Target, the HicB-like antitoxin domain of a protein from the Parcubacteria group: MFMLNERKYTIETEQETDGRWIAEVLEIPGVLAYGDTLEQAQANVEALTFRIMAEEIEENTSKNVFGFSNIAFSLS

Starting design, an 89-residue minibinder: NKKKFSSKELENAIRKQFIKEFGVMPPLAVAEKFLDAVTGKGEPERMFHRQLEKMAKFYGIPSLKEKKGQDEFKEKLKKAVEDFIKENQ

The predicted pose of the binder on its target:
Amino acid sequence: MFMLNERKYTIETEQETDGRWIAEVLEIPGVLAYGDTLEQAQANVEALTFRIMAEEIEENTSKNVFGFSNIAFSLS
Amino acid sequence: NKKKFSSKELENAIRKQFIKEFGVMPPLAVAEKFLDAVTGKGEPERMFHRQLEKMAKFYGIPSLKEKKGQDEFKEKLKKAVEDFIKENQ
């Protein structure tokens, strides 16, 4: 049996009144990160998302479940 | 000497409280953020409330859409971590 597992994530960013940036991945609840620049906030939230995906993969390998992913991030 | 607990053990105490209250299980990396907030390490209080607000919207949890419910749940998370430590000394 052949399975495709495509992961698309949408990043929203916002600059706060104190100049810090916050980034959020909309598809995973609670995935938020601050950064001093837009690019840093985006990188931080992407890194957090990769940690979550790594954790999912590790949890799933013991059940003969596999994840193949196309992983894409879109800024909105 | 007091027993040391791994971050993962404490993060799982956080996850168990989410399951108990709302039937949802956040990823460990998200639970880490909540653990940091309730132990006084890491992100500001404002980040904690924003995280809960976003989870409330995503899962449809009315009590977590308001600051009162967020503060009450924060106290439950603190207690869950403290109880885990106390029960496993």
């Amino acid at each position: 049996m052949f399975m495709l597992n495509e992961r698309k994530y949408t990043i929203e960013t916002e600059q706060e009144t104190d100049g810090r940036w916050i980034a959020e991945v909309l598809e995973i609840p609670g995935v938020l990160a601050y950064g001093d620049t837009l690019e840093q906030a985006q990188a931080n939230v992407e890194a957090l998302t990769f940690r979550i995906m790594a954790e999912e993969i590790e949890e799933n390998t013991s059940k003969n479940v596999f994840g193949f992913s196309n992983i894409a991030f879109s800024l909105s | 000497n007091k027993k040391k607990f791994s971050s993962k053990e404490l993060e799982n105490a956080i996850r168990k409280q989410f399951i108990k209250e709302f039937g949802v299980m956040p990823p460990l990396a998200v639970a880490e953020k909540f653990l940091d907030a309730v132990t006084g390490k890491g992100e500001p209080e404002r980040m904690f409330h924003r995280q809960l607000e976003k989870m409330a919207k995503f899962y449809g949890i009315p009590s977590l859409k308001e600051k009162k419910g967020q503060d009450e749940f924060k106290e439950k998370l603190k207690k869950a971590v403290e109880d885990f430590i106390k029960e496993n000394q």

The site spans strand, loop and helical parts of the target. The strands present a hydrophobic patch (Ile22, Val31, Leu32, Ala33, Tyr34) and the charged Glu14, Glu16, Arg20 and Glu24. A loop contributes Pro29 and Gly30, and the helical part offers Leu48, Arg51, Ile52, Glu55 and Glu59. In the starting design, binder helix 3 lies against the strands and loop, while helix 2 mainly meets the helical part. All structures and binding outcomes here are computational predictions, and none has been measured. Edits always refer to the binder.

## Mutant 1

With K33R and R50S, the design ranks lower than the start. No reliable binding pose emerges. Binder Arg50 forms salt bridges with target Glu14 and Glu16 and rests on Ile22, whereas Lys33 only grazes the target. A short, neutral serine cannot replace those charge pairs, making it the likelier cause, although the edits are not separated.

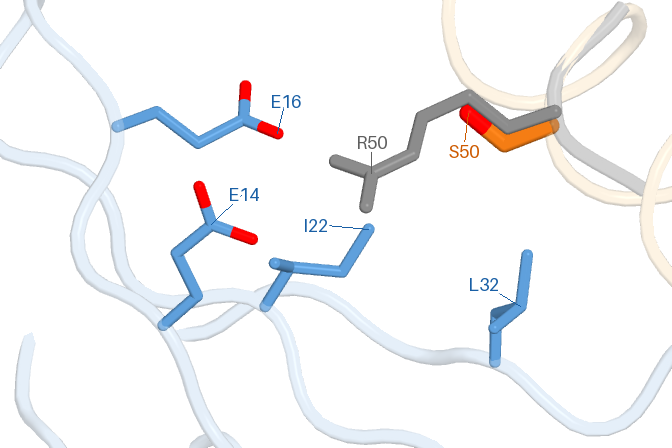
R50S near target Glu14, Glu16 and Ile22, with the old side chain in gray, the new one in orange and target residues in blue. Dashes in these pictures mark polar contacts in a single prediction; the text counts only contacts that most of the models share.

## Mutant 2

K2L and K54N improve the modelled interface, and both are carried forward. Binder position 2 makes no lasting target contact before or after. In helix 3, Lys54 pairs with target Glu24; the shorter Asn54 hydrogen-bonds to Glu24 and the Gly30 backbone and lies against Leu32. An amide that serves both a carboxylate and the loop backbone plausibly fits better here. Binder Lys33 also gains contact with target Leu48, and Met55 with Gly30, while Ala29 leaves Ile52.

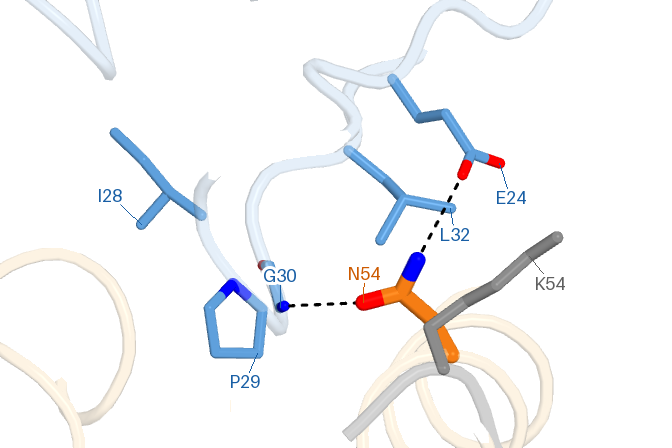
K54N with target Glu24, Gly30 and Leu32.

## Mutant 3

The mutant carrying A29W and N54L ranks far lower than the best design so far. Its position on the target is uncertain. Leucine lacks the amide with which binder Asn54 bonds to target Glu24 and Gly30, and tryptophan may be too large for the space Ala29 occupies against target Arg51. Either could be responsible.

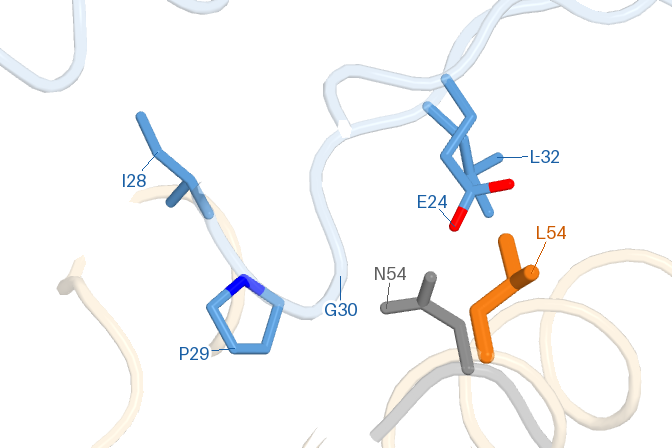
N54L with target Glu24, Gly30 and Leu32.

## Mutant 4

V30L with D36N is expected to be a stronger binder and becomes the best design so far. In binder helix 2, Val30 touches only target Gly30, while the longer Leu30 also reaches Val31 and Leu48. Position 36 has no consistent target contact as either residue. The added hydrophobic packing could explain the gain, but so could an indirect effect of removing a negative charge.

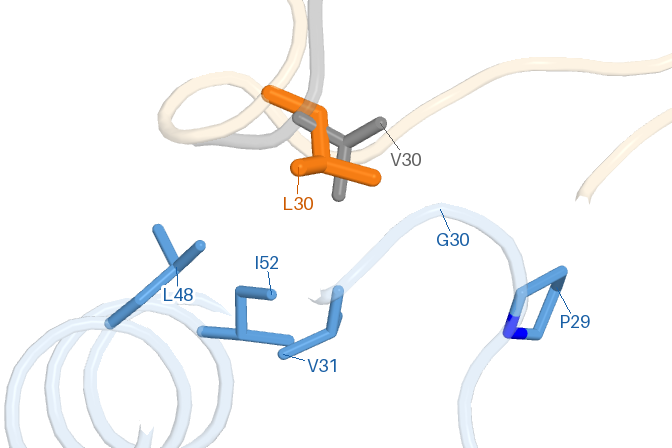
V30L with target Gly30, Val31 and Leu48.

## Mutant 5

The modelled interface deteriorates sharply with L30I and F58E. No dependable complex is predicted. Binder Phe58, in helix 3, lies on target Pro29, a favorable pairing of rings that a charged glutamate cannot reproduce. Isoleucine, which branches closer to the backbone, may also fit less well than leucine against target Gly30, Val31 and Leu48.

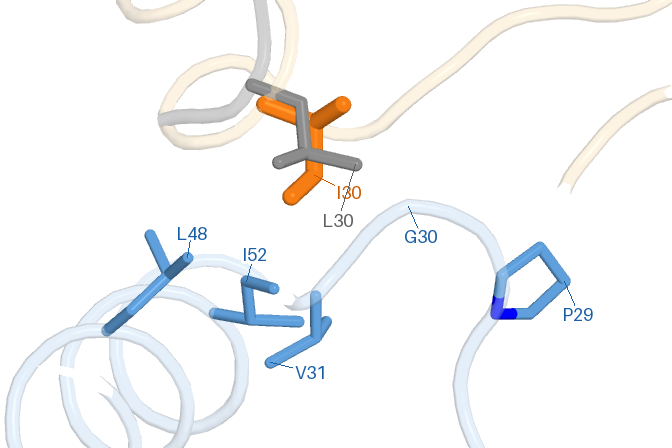
L30I with target Gly30, Val31 and Leu48.

## Mutant 6

Combining L30H and F58L gives a design that ranks far lower. The binder has no well-defined placement. Histidine brings a polar ring to the nonpolar contact with target Val31 and Leu48. Leucine keeps binder position 58 hydrophobic but removes the flat face that covers target Pro29. Their separate effects are unknown.

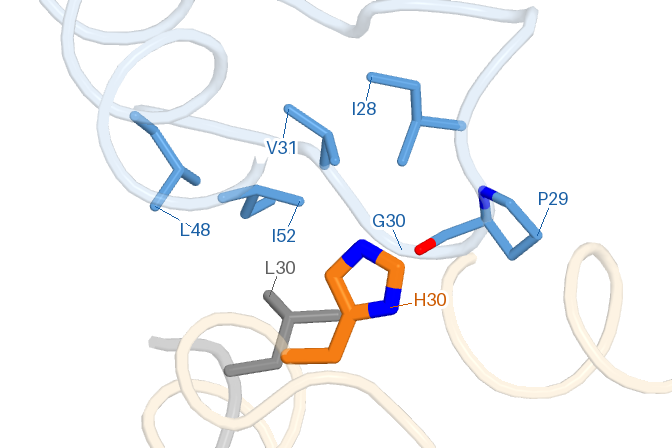
L30H with target Gly30, Val31 and Leu48.

## Mutant 7

P27S and P44D leave the ranking essentially unchanged and are not kept. Both lie in binder loops. Ser27 touches target Ile52 as proline does, and Asp44 keeps the contact with target Tyr34 while adding a salt bridge to Arg20. Binder Arg46 gains Tyr34, but Leu30 loses target Leu48 and Arg50 loses its pairing with Glu14. These gains and losses may cancel.

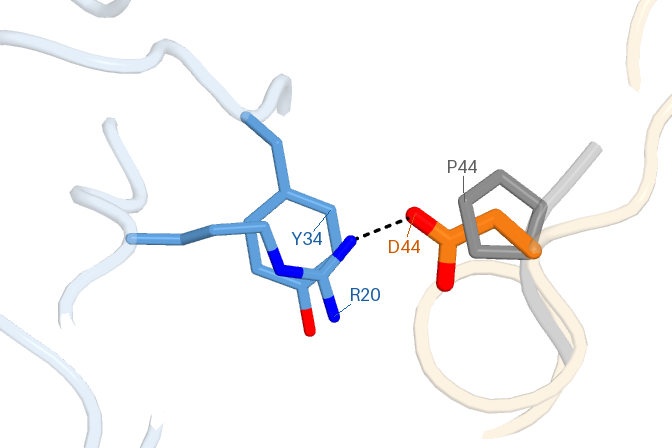
P44D with target Arg20 and Tyr34.

## Mutant 8

With P27N and F58M, the design is expected to be a much weaker binder. The prediction settles on no clear pose. Asparagine replaces the binder proline that meets target Ile52, and flexible methionine replaces the ring on target Pro29. Since position 27 accepts a small polar residue in mutant 7, suspicion falls more on the loss of Phe58.

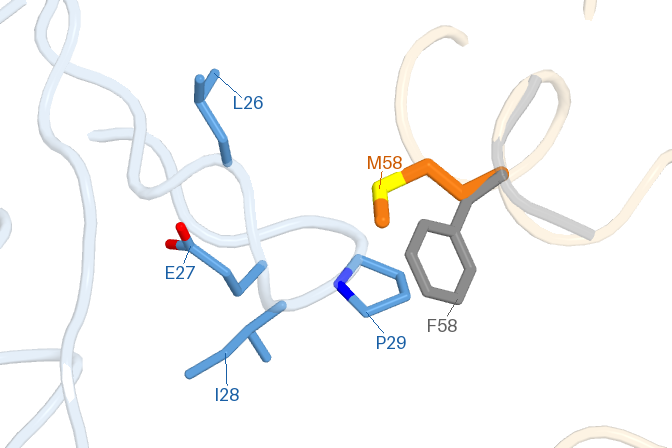
F58M with target Leu26, Glu27 and Pro29.

## Mutant 9

P27W together with N54Y ranks far lower. No trustworthy arrangement of the chains is found. Both edits add bulky aromatic groups, one at the binder's contact with target Ile52 and the other where Asn54 bonds to target Glu24 and Gly30. Crowding at either place is a reasonable inference.

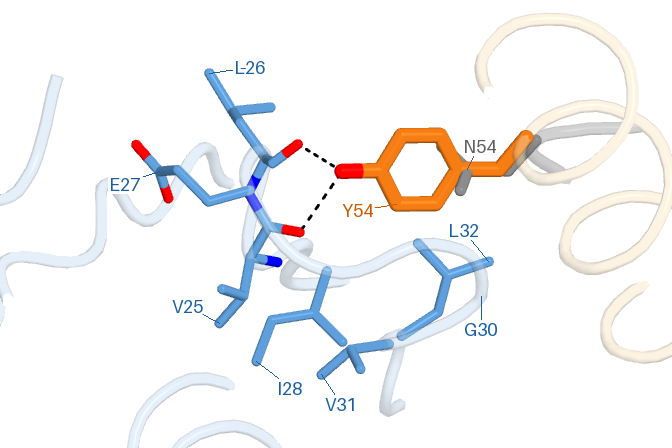
N54Y with target Ile28, Gly30 and Leu32.

## Mutant 10

Under Q51A and N54K, the modelled interface deteriorates. Binder Ala51 still touches target Gly30 but lacks glutamine's hydrogen bond to its backbone. Lys54 regains the salt bridge to target Glu24 at the cost of asparagine's contacts with Gly30 and Leu32. Neither position now bonds to the loop backbone, which may loosen the fit: binder Leu30 also loses target Val31 and Leu48, and Met55 loses Gly30.

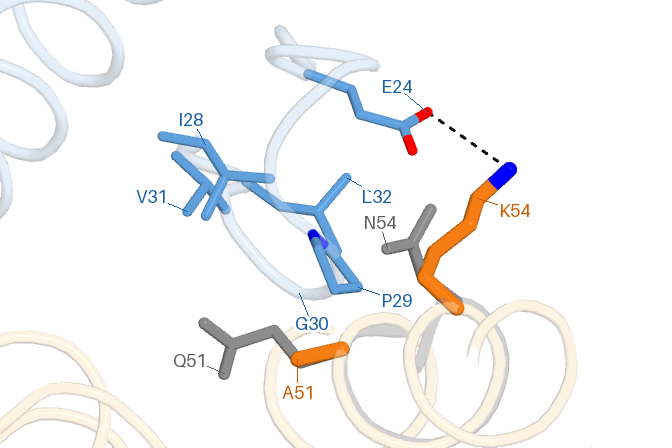
N54K and Q51A with target Glu24, Gly30 and Leu32.

## Mutant 11

The pair E32S and F58L is expected to give a far weaker binder. Its docking is unresolved. Serine removes the salt bridge from binder Glu32, in helix 2, to target Arg51, and leucine again takes the aromatic ring off target Pro29. F58L now accompanies a large drop with different partner edits, which points toward Phe58 without isolating it.

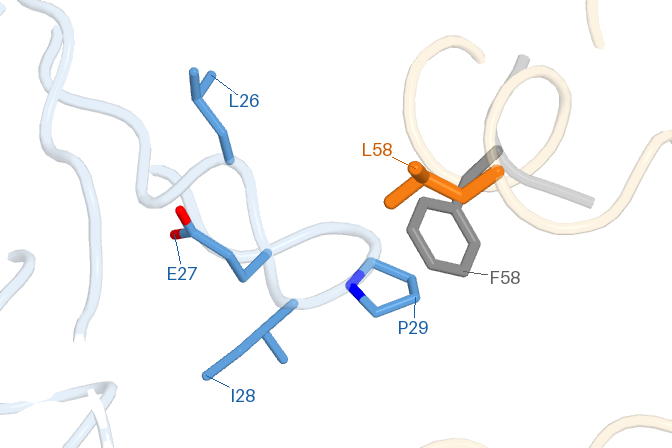
F58L with target Leu26, Glu27 and Pro29.

## Mutant 12

R46Y and N54R rank far below the best design so far. In helix 3, binder Arg46 pairs with target Glu16 and Asp18, though it sits near the like-charged Arg20. Tyr46 trades those salt bridges for a hydrogen bond to Arg20 and packing on Arg20 and Ile22. Arg54 pairs with target Glu24 and touches Leu32 but gives up the Gly30 backbone bond. Binder Gln51 packs more closely, while Leu30 and Met55 lose contacts. The new packing apparently does not repay the lost polar interactions.

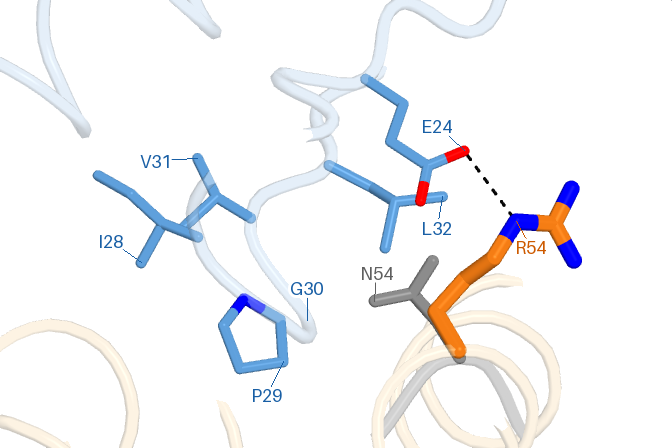
N54R with target Glu24, Gly30 and Leu32.

## Mutant 13

A mutant with L30V and N54K ranks lower. Binder Val30 retains target Gly30 but falls short of Val31 and Leu48. Lys54 touches target Leu32 and forms a salt bridge with Glu24, yet makes no hydrogen bond to the Gly30 backbone. Either loss could matter, though the result agrees with mutants 2 and 10 in favoring asparagine over lysine.

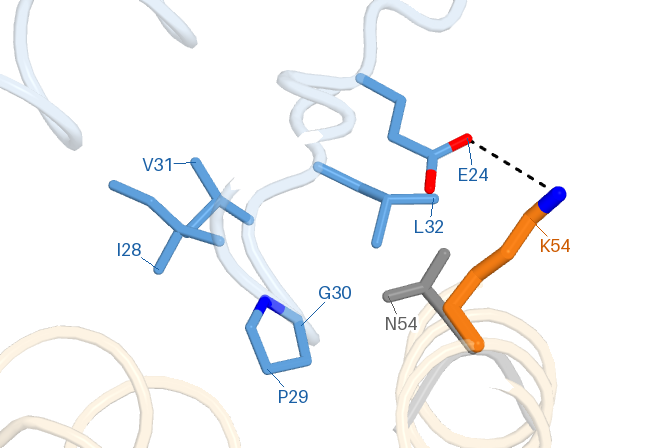
N54K with target Glu24, Gly30 and Leu32.

## Mutant 14

E32A and K33F cause the modelled interface to deteriorate greatly. No convincing bound structure results. Alanine deprives target Arg51 of its acidic partner, binder Glu32. Phenylalanine might seem suited to target Leu48, but its rigid ring may not fit where the flexible chain of binder Lys33 lies.

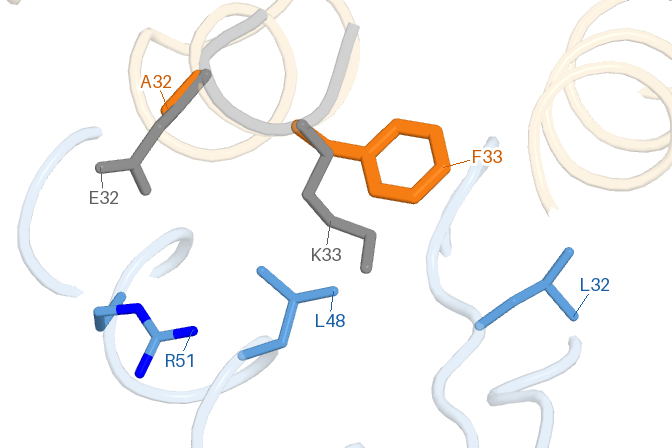
K33F and E32A with target Leu32, Leu48 and Arg51.

## Mutant 15

With A29L and E32H, the design ranks much lower. Binder Leu29 keeps alanine's contact with target Arg51 and its backbone hydrogen bond to Glu55, and adds Leu48 and Ile52. His32, however, loses the Arg51 salt bridge and finds no stable replacement. Although binder Gln51 gains target Leu32, Leu30 loses Val31 and Leu48, and Met55 loses Gly30. The larger residue at position 29 may displace its neighbors, compounding the lost charge pair.

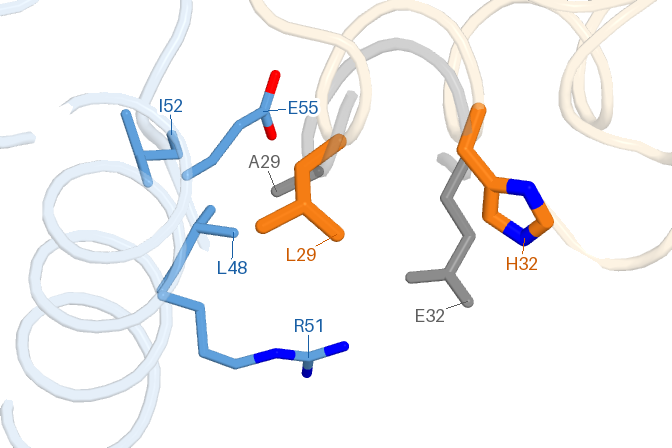
A29L and E32H with target Leu48, Arg51, Ile52 and Glu55.

## Mutant 16

Introducing R46M and R50F yields what is expected to be a much weaker binder. It cannot be placed on the target with confidence. The binder arginines, one turn apart in helix 3, together engage target Glu14, Glu16 and Asp18. Hydrophobic replacements could in principle cover nearby Ile22, but would leave these carboxylates without their positive partners.

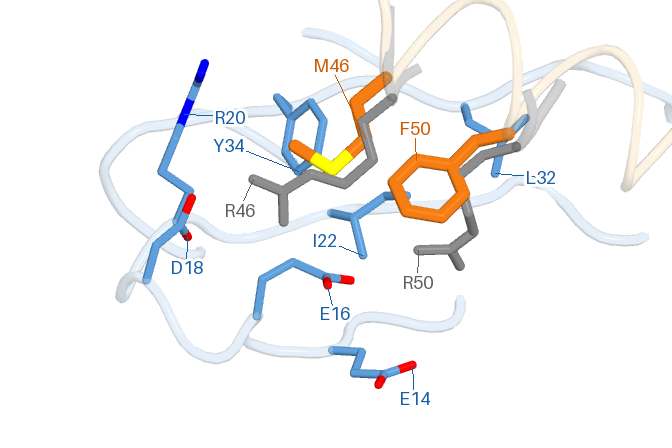
R50F and R46M with target Glu14, Glu16, Asp18 and Ile22.

## Mutant 17

The modelled interface deteriorates markedly with L28F and R46G. Binder Phe28 spreads over target Glu55, Glu56 and Glu59, an acidic surface ill suited to a nonpolar ring, and the backbone hydrogen bond from Leu28 to Glu55 disappears. Gly46 merely brushes target Tyr34, abandons the salt bridges to Glu16 and Asp18, and may destabilize helix 3. Binder Arg15 also loses its pairing with target Glu55, and Leu30 and Met55 lose some packing.

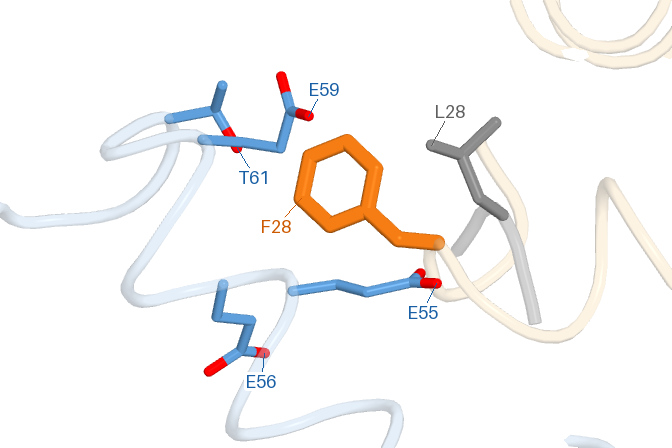
L28F with target Glu55, Glu56 and Glu59.

## Mutant 18

L30V with Q51M ranks higher, and both edits are carried forward. Binder Val30 keeps only target Gly30, giving up Val31 and Leu48. Met51, in helix 3, loses glutamine's hydrogen bond to the Gly30 backbone and only skims target Gly30 and Leu32. The contacts do not explain the improvement. It does show that Leu30 is dispensable in this setting, and suggests that N54K is the more costly edit in mutant 13.

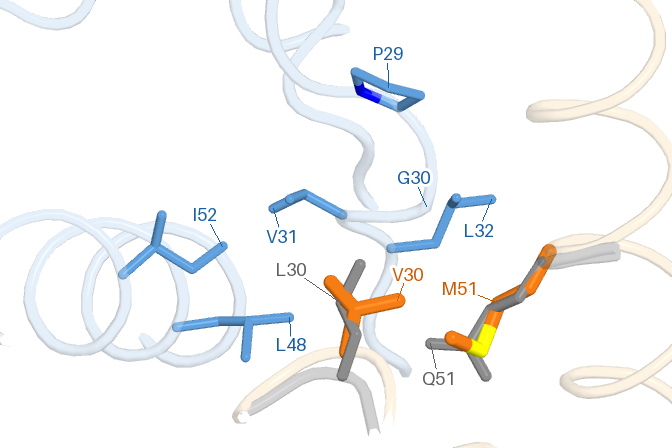
L30V and Q51M with target Gly30, Val31, Leu32 and Leu48.

## Mutant 19

K33D and N54D produce a design that ranks far lower. Binder Lys33 hydrogen-bonds to the backbone of target Leu32 and lies on Leu48, whereas Asp33 scarcely reaches either. Asp54 preserves the Gly30 backbone bond and Leu32 packing, but puts a negative charge beside target Glu24, probably turning an attraction into a repulsion. Binder Glu43 gains a salt bridge to target Arg20, while Pro44, Met47 and Met55 lose contact with Tyr34, Ile22 and Gly30, respectively.

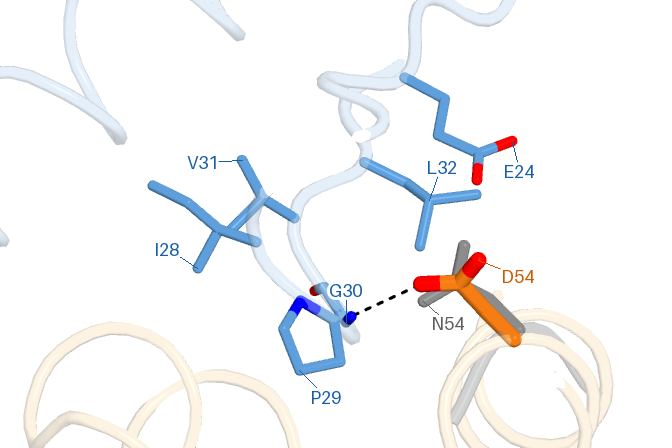
N54D with target Glu24, Gly30 and Leu32.

## Final design

Mutant 18 is the best design overall and ranks far higher than the start, with a confidently predicted interface. It carries K2L, D36N, Q51M and K54N, while position 30 has returned to valine.

Final sequence: NLKKFSSKELENAIRKQFIKEFGVMPPLAVAEKFLNAVTGKGEPERMFHRMLENMAKFYGIPSLKEKKGQDEFKEKLKKAVEDFIKENQ

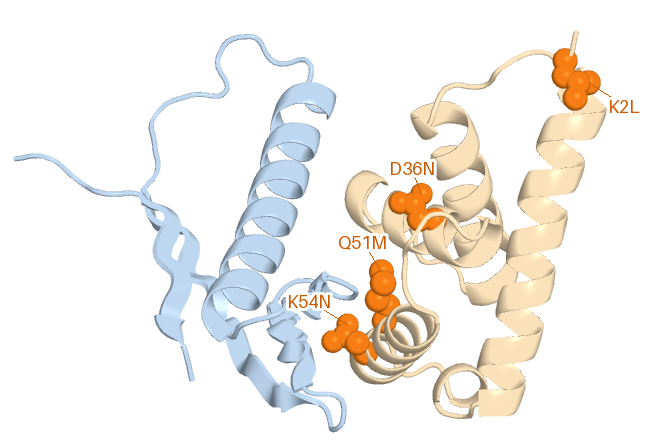
The final complex, with the target in pale blue, the binder in pale orange and side chains that differ from the start as orange spheres.

## What the target favors

Because every mutant combines edits, the preferences at single positions are inferences. Along binder helix 3, the predictions favor arginines at 46 and 50 facing the acidic patch of target Glu14 and Glu16, with hydrophobic Met47 covering target Ile22, Leu32, Ala33 and Tyr34. Position 54 does best as a small neutral amide that bonds to both target Glu24 and the Gly30 backbone. Target Pro29 is covered by binder Met55, Phe58 and Tyr59, and every mutant that replaces Phe58 loses a clear pose, so an aromatic ring appears preferred there.

Along binder helix 2, the predictions favor backbone hydrogen bonds from Leu28 and Ala29 to target Glu55, a small side chain at 29, valine or leucine at 30, glutamate at 32 opposite target Arg51, and lysine at 33 against target Leu32 and Leu48. The binder loop contacts at 27 and 44 tolerate serine and aspartate together, and position 51 need not donate a hydrogen bond when it is methionine.

The predictions disfavor removing the charge pairs at binder positions 32, 46 and 50, replacing Asn54 with a long, bulky or acidic residue, and enlarging positions 27 to 29. On this target, added hydrophobic contact is not expected to compensate for lost, well-placed polar interactions.